Client: The target is a TetR-like C-terminal domain-containing protein from Streptomyces.

Target sequence: MFGNKAGLLSSLYEEAVRLFVARLAAIHPTDNPANDVIRLGLAYRDYAVANPYLYAVLFSDRTVRCRSESDRPREVVEAYRPLVDAVRRGQRAGQFSSASAPEVIALSVWGTAHGLVSLVLSGNEPSELAVADCYERTLRALVAGWREEGRVPAFVDVT

Starting binder: SSSLSSMTVDDLLDIPLEIYEAFKEGKIEEYVKKLIGNLSPDKKAEIERAAAEKQKKVEEIKKKYEDDEEEEEEEIQKEAASLLAAILQVMARQ

Predicted complex (target, then binder):
Amino acid sequence: MFGNKAGLLSSLYEEAVRLFVARLAAIHPTDNPANDVIRLGLAYRDYAVANPYLYAVLFSDRTVRCRSESDRPREVVEAYRPLVDAVRRGQRAGQFSSASAPEVIALSVWGTAHGLVSLVLSGNEPSELAVADCYERTLRALVAGWREEGRVPAFVDVT
Amino acid sequence: SSSLSSMTVDDLLDIPLEIYEAFKEGKIEEYVKKLIGNLSPDKKAEIERAAAEKQKKVEEIKKKYEDDEEEEEEEIQKEAASLLAAILQVMARQ
């Protein structure tokens, strides 16, 4: 009985991961990797808004805790790989700074997308500004920031 | 059990065990009908078709793994999870 429940939740998590990964994998690489990062970020939002329950399963404490029941567990971080690959291609093309590992840049994009989407899905958007009106612009500003890494003015030393 | 639309995510995460048991008893179509009673006719029809197809696959799984209870359980769990994922996708559509 108890083992069946954990196995069922693990199976649901893995199915949710499979569908999510498949959606992002459909965003095929182009000759503009920086734009591919934006396209992946838009697909992320579009998936989460269209599939709020399955999106919640990906980050639910109950399902995440059960994922270790498998020898080869699928993980939500699998969706991260296309993003890392797009950033790496962008670094090779001179579209992103090479001073940071591509994993760091990709994580900043994912964290931003997740945070904005979570505000939408929880109904916690500021009343005067919808995430829909700034989501793409926010991602583009973030990408621009990573192109300019190392050119940002020094901040005040806080000791 | 009433409409899915009144359930939280935590409530929905308790359904997989009920779906699993309904598959084992050959009663998934009956169970789903009760679960989705408040959904639109088009959504109900879509989910009922998926449930019927999954029940057929579960009956094949029972025959295929008749002497391997552990593998049978794993395969039925996958079908239960797949059906629940499909229900969640249909529920989310406007």

Consultant: Every structure and binding outcome here is computed rather than measured.

Client: Binder A85, in helix 4, grazes target L12, E15, L19 and L54. A to L at position 85: good idea or bad idea?

Consultant: Bad idea; predicted binding drops sharply. No reliable complex emerges, probably because leucine needs more room than this spot allows.

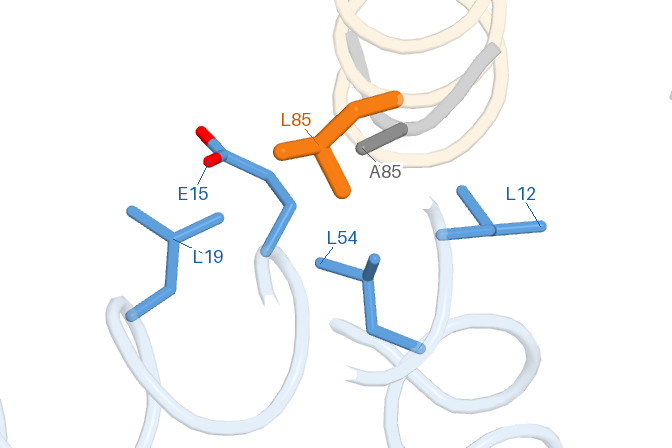
A to L at position 85 beside target L12, E15, L19 and L54, with the old side chain gray, the new one orange and target residues blue. The close-ups each come from a single predicted structure, whose polar contacts are dashed; only those that persist from model to model count as bonds in the text.

Client: Binder A92, in the same helix, rests on target P52. I'm considering A to Q at position 92. Better or worse?

Consultant: Worse; predicted binding falls, and the binder's placement becomes uncertain. A polar amide may be a poor partner for proline's nonpolar ring.

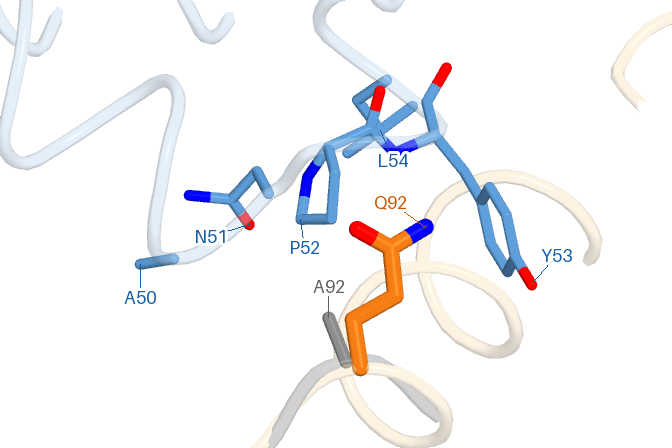
A to Q at position 92 near target P52 and Y53.

Client: Binder loop residue M7 has no lasting target contact, while Q77 in helix 4 meets target G7 and L8. Does binding rise with M to P at position 7 and Q to N at position 77?

Consultant: Yes, it is predicted to rise, so this becomes the parent sequence. Binder P7 also lacks a lasting contact, while N77 stays against target L8 and hydrogen-bonds to target N4. The shorter amide may be better placed, though either substitution could be responsible.

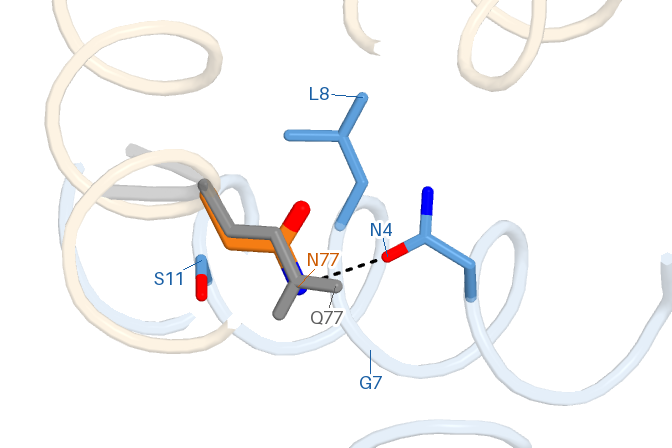
Q to N at position 77 with target N4, G7, L8 and S11.

Client: Binder L88, in helix 4, lies against target Y53 and L54. Sort L to T at position 88: stronger, weaker or no change?

Consultant: A much weaker binder in the prediction, with no dependable placement. Threonine is probably too short and polar to cover that hydrophobic pair.

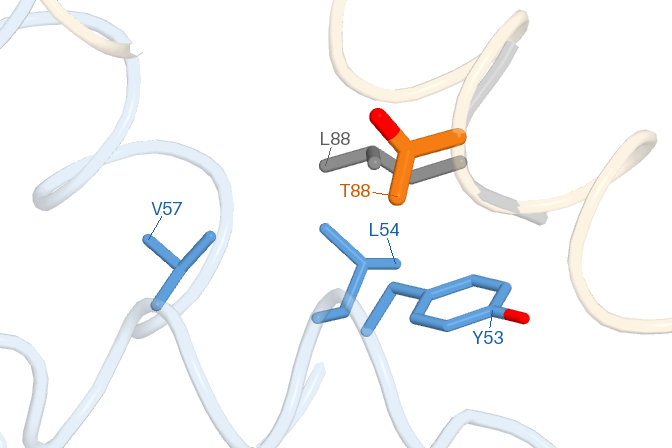
L to T at position 88, overlaid on the parent's pose, with target Y53, L54 and V57.

Client: In helix 4, binder K78 brushes target S11, and A85 skims target L12, E15 and L54. Are K to H at position 78 and A to Y at position 85 a good idea?

Consultant: No; modelled binding drops steeply, leaving no convincing complex. Crowding at 85 would fit the leucine result, but the histidine may contribute.

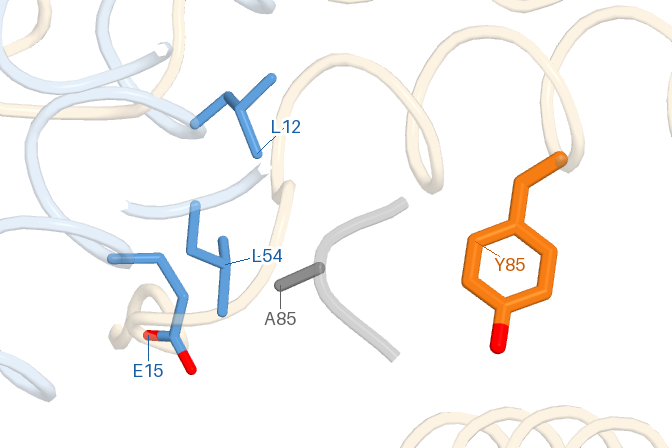
A to Y at position 85, overlaid on the parent's pose, with target L12, E15 and L54.

Client: Binder P16, in helix 1, contacts target K5, L8 and L9. Should I order P to L at position 16?

Consultant: Yes; predicted binding improves greatly, making this the parent sequence. Binder L16 nestles against target L8 and L12. Leucine likely fills that hydrophobic patch better, and it restores a backbone NH that may steady the helix.

Nearby contacts shift too. Binder P7 reaches target Y53, binder V9 moves from Y53 to target V57, and binder L17 meets target L8. Target R62 loses its contact with binder L13 and its backbone hydrogen bond with binder D10.

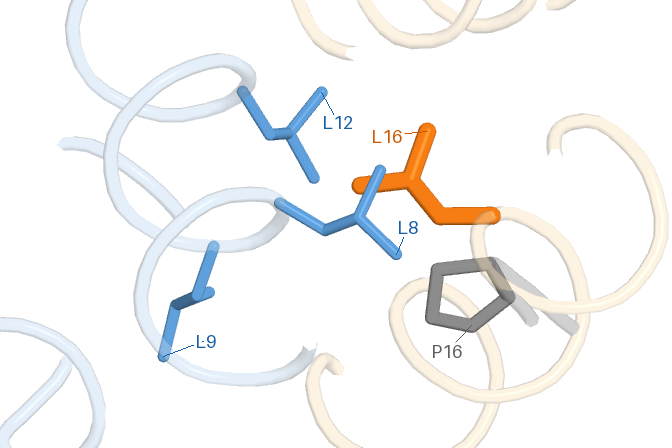
P to L at position 16, with the old binder overlaid on the new pose, beside target L8, L9 and L12.

Client: Binder S6, in a loop, just reaches target Y53. Determine whether binding rises after S to N at position 6.

Consultant: No, the prediction stays flat, and the parent keeps serine. Binder N6 hydrogen-bonds to target Y53, but a bond at the rim may only replace one with water.

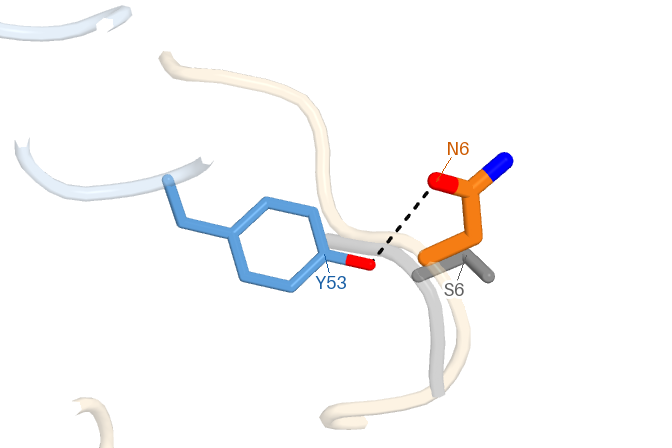
S to N at position 6 beside target Y53.

Client: Binder A80, in helix 4, lightly touches target L8. Which bin for A to F at position 80: stronger, weaker or unchanged?

Consultant: Much weaker, as modelled. The ring does lie against target L8, and new contacts include binder D14 with target R62 and binder L17 with target L9. However, binder P7, D10 and L13 lose target Y53, R62 and L9, respectively. The added bulk seems to displace helix 1.

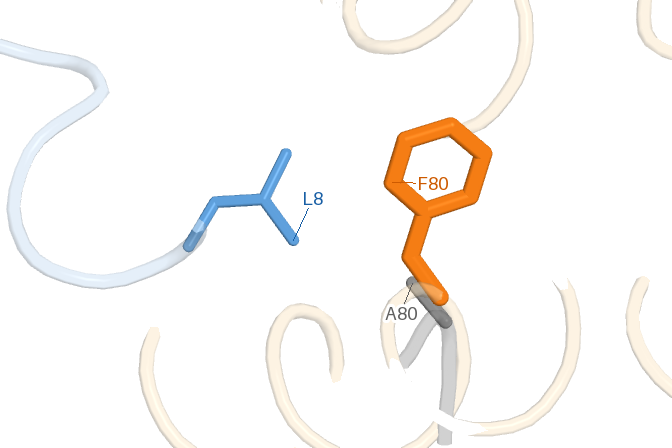
A to F at position 80 beside target L8.

Client: In helix 4, binder A81 sits against target S11 and L12, and S82 grazes target E15. A to F at position 81 with S to A at position 82: good or bad?

Consultant: Bad; predicted binding falls heavily, and no trustworthy arrangement appears. A ring in alanine's snug spot is the likelier cause, though the substitutions aren't separated.

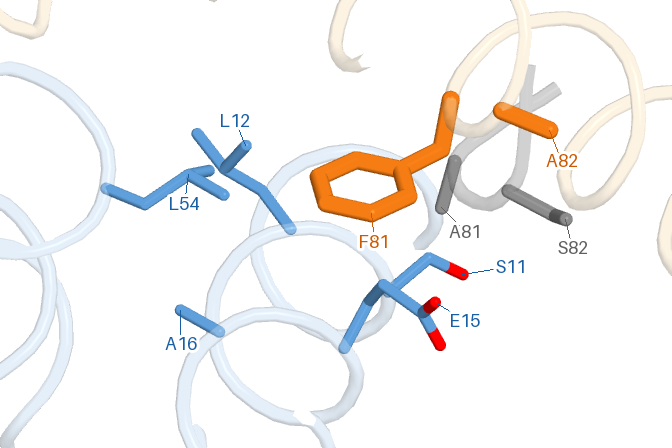
A to F at position 81 and S to A at position 82, near target S11, L12 and E15.

Client: In that helix, binder L84 contacts target L12, and A85 contacts target L54. Would L to K at position 84 plus A to R at position 85 bind better or worse?

Consultant: Far worse, by prediction, with the binder's position unresolved. Both put long, charged side chains against leucines, so either could be costly.

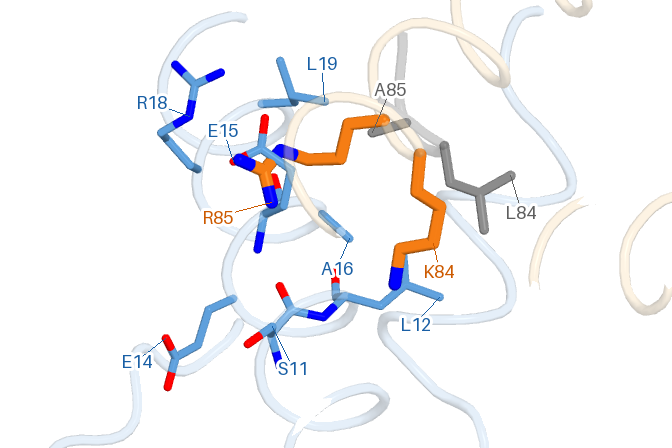
L to K at position 84 and A to R at position 85, overlaid on the parent's pose, near target L12, E15 and L19.

Client: Binder S82 has only glancing contact with target E15. Does S to K at position 82 raise binding?

Consultant: No, computed binding stays level, so serine remains. Lysine leans on target E15 without forming a salt bridge, and solvent may blunt the attraction between their charges.

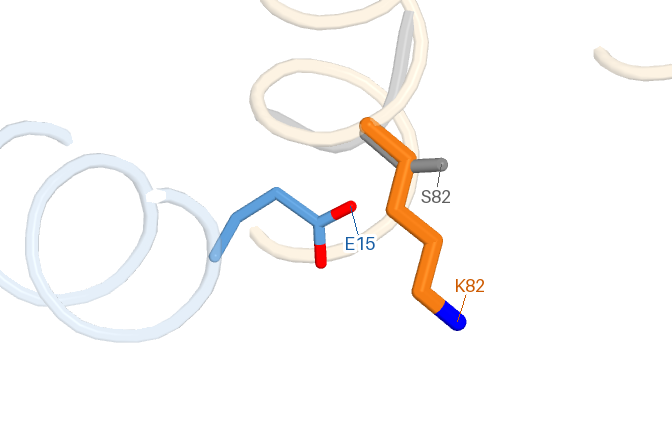
S to K at position 82 beside target E15.

Client: In helix 1, binder D10 forms a salt bridge with target R62, and L17 contacts target M1, K5 and L8. Classify D to L at position 10 with L to Y at position 17.

Consultant: A weaker binder, as predicted. Binder L10 finds no stable partner, Y17 keeps target K5 and L8 but loses M1, and binder V9 leaves target V57. Losing the salt bridge is a plausible cause, but tyrosine could share the blame.

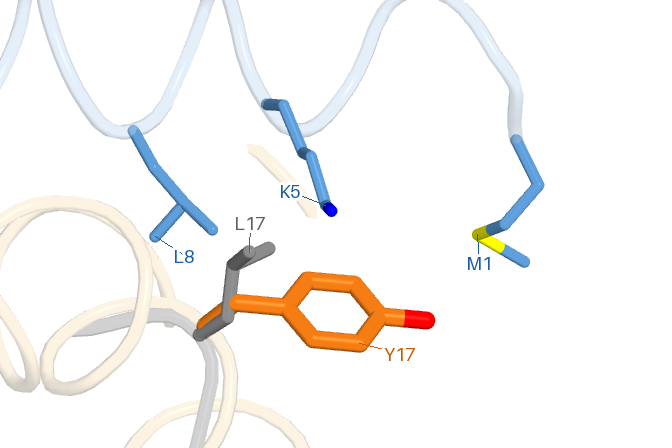
L to Y at position 17 with target M1, K5 and L8.

Client: Binder L13, in helix 1, touches target L9, and binder L88 covers target Y53 and L54. Good idea to try L to Y at position 13 and L to E at position 88?

Consultant: Bad idea; expected binding drops. Binder Y13 spans target K5, L8 and L9. Binder E88 meets target N51, P52 and Y53 and hydrogen-bonds to the backbone of Y53 and L54. Binder Q89 shifts from target L54 to N51, binder A92 gains target A50, and binder V9 loses target V57. The new bonds may not repay burying a charge, though the tyrosine's role is unknown.

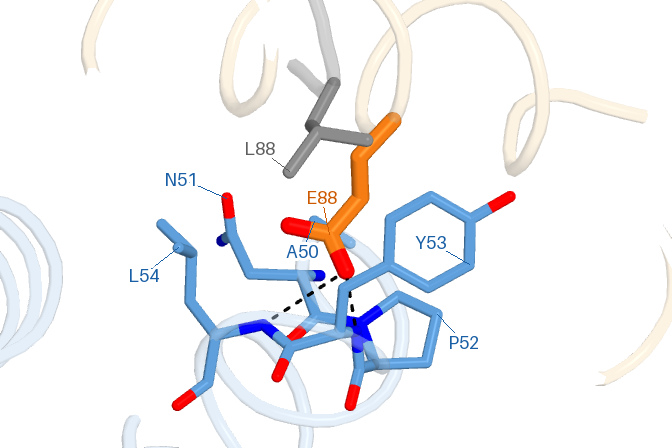
L to E at position 88 near target N51, P52, Y53 and L54.

Client: Binder L17 lies along target M1, K5 and L8. I'm weighing an order for L to E at position 17. Better or worse?

Consultant: Neither; the prediction is about the same, and leucine stays. Glutamate keeps target K5 and L8 and forms a salt bridge with K5, perhaps offsetting the lost M1 contact.

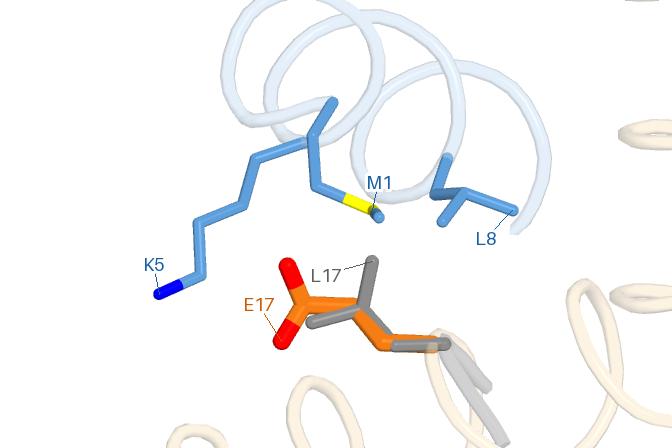
L to E at position 17 with target M1, K5 and L8.

Client: In helix 4, binder E73 touches target N4, and A92 now just skims target A50. Determine whether binding rises after E to R at position 73 and A to M at position 92.

Consultant: Yes, predicted binding rises, and both enter the parent sequence. Binder R73 still touches target N4, M92 lies across target P52 and Y53, and binder M91 gains Y53 too. Methionine offers reach without glutamine's polarity, which may suit those rings, but arginine could also be helping.

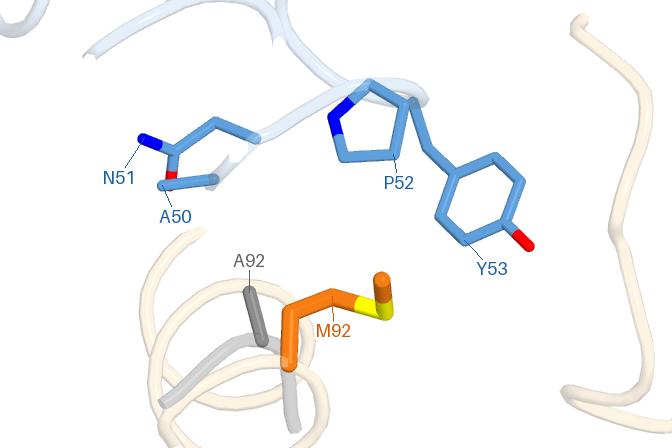
A to M at position 92 near target P52 and Y53.

Client: In helix 1, binder L12 rests on target Y53, and binder L16 on target L8 and L12. Stronger, weaker or unchanged with L to Y at position 12 and L to S at position 16?

Consultant: Much weaker, computationally. Binder Y12 keeps target Y53, but S16 holds only target L8. Binder L13 gains that leucine while Y20 loses it, and binder V9 leaves target A56 and S60. Serine probably underfills the patch, consistent with leucine's earlier gain, though tyrosine may add to the loss.

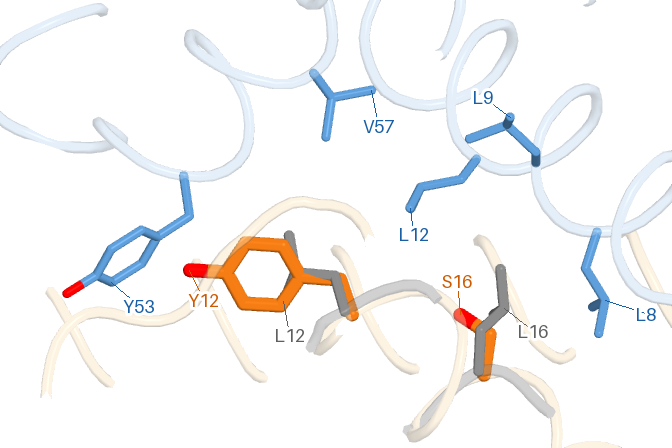
L to Y at position 12 and L to S at position 16, with target L8, L12 and Y53.

Client: Binder V9, in helix 1, contacts target A56, V57, S60 and R62. V to I at position 9: good idea or bad?

Consultant: Neither, really. Predicted binding holds steady, so valine stays. Isoleucine keeps the same partners, while binder L12 loses target Y53 and binder L17 loses target M1. The extra carbon seems tolerated without adding anything.

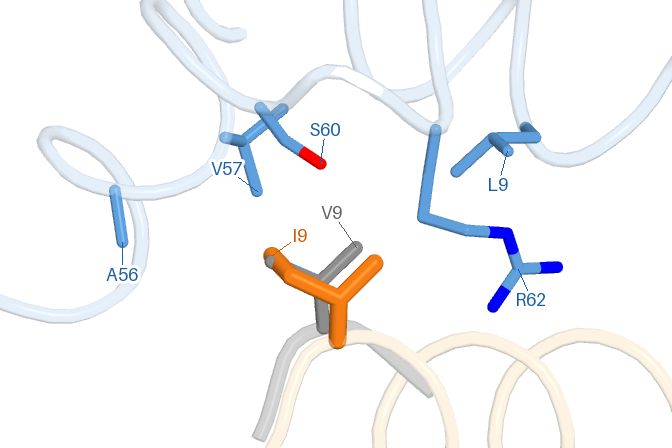
V to I at position 9 with target A56, V57, S60 and R62.

Client: Which design is best overall?

Consultant: The current parent sequence, carrying P7, L16, R73, N77 and M92. It has a confidently modelled interface and is predicted to bind far better than the start.

Final binder: SSSLSSPTVDDLLDILLEIYEAFKEGKIEEYVKKLIGNLSPDKKAEIERAAAEKQKKVEEIKKKYEDDEEEEREEINKEAASLLAAILQVMMRQ

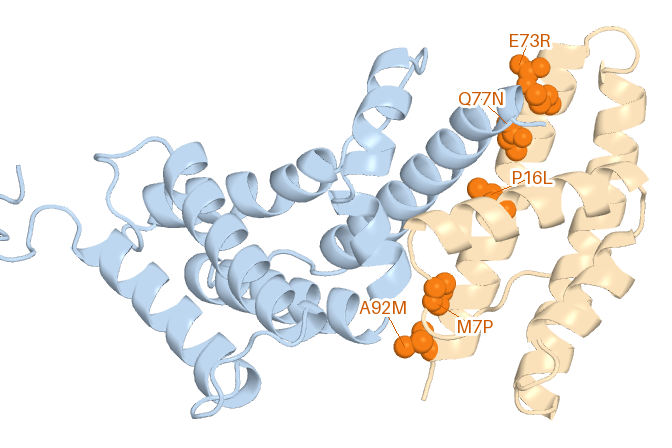
The final complex, with the target pale blue, the binder pale orange and side chains that differ from the start as orange spheres.

Client: What does this target want from a binder?

Consultant: The predictions favor hydrophobic coverage of target L8, L9, L12, Y53 and L54 by binder helices 1 and 4. Leucine at binder positions 16 and 88 has the clearest support, with L12, L13 and L84 alongside and valine or isoleucine at 9. Binder positions 80 and 85 favor alanine, and probably 81 does too.

At the edges, they favor keeping binder D10 paired with target R62, N77 bonded to target N4, and M92 over target P52 and Y53, although these were assessed only in pairs of substitutions. Binder positions 6, 17 and 82 tolerate the polar replacements tried, without predicted gain.

Avoid bulk where helix 4 sits close to the target, and polar or charged replacements for the central leucines. An extra hydrogen bond or salt bridge does not by itself ensure better predicted binding.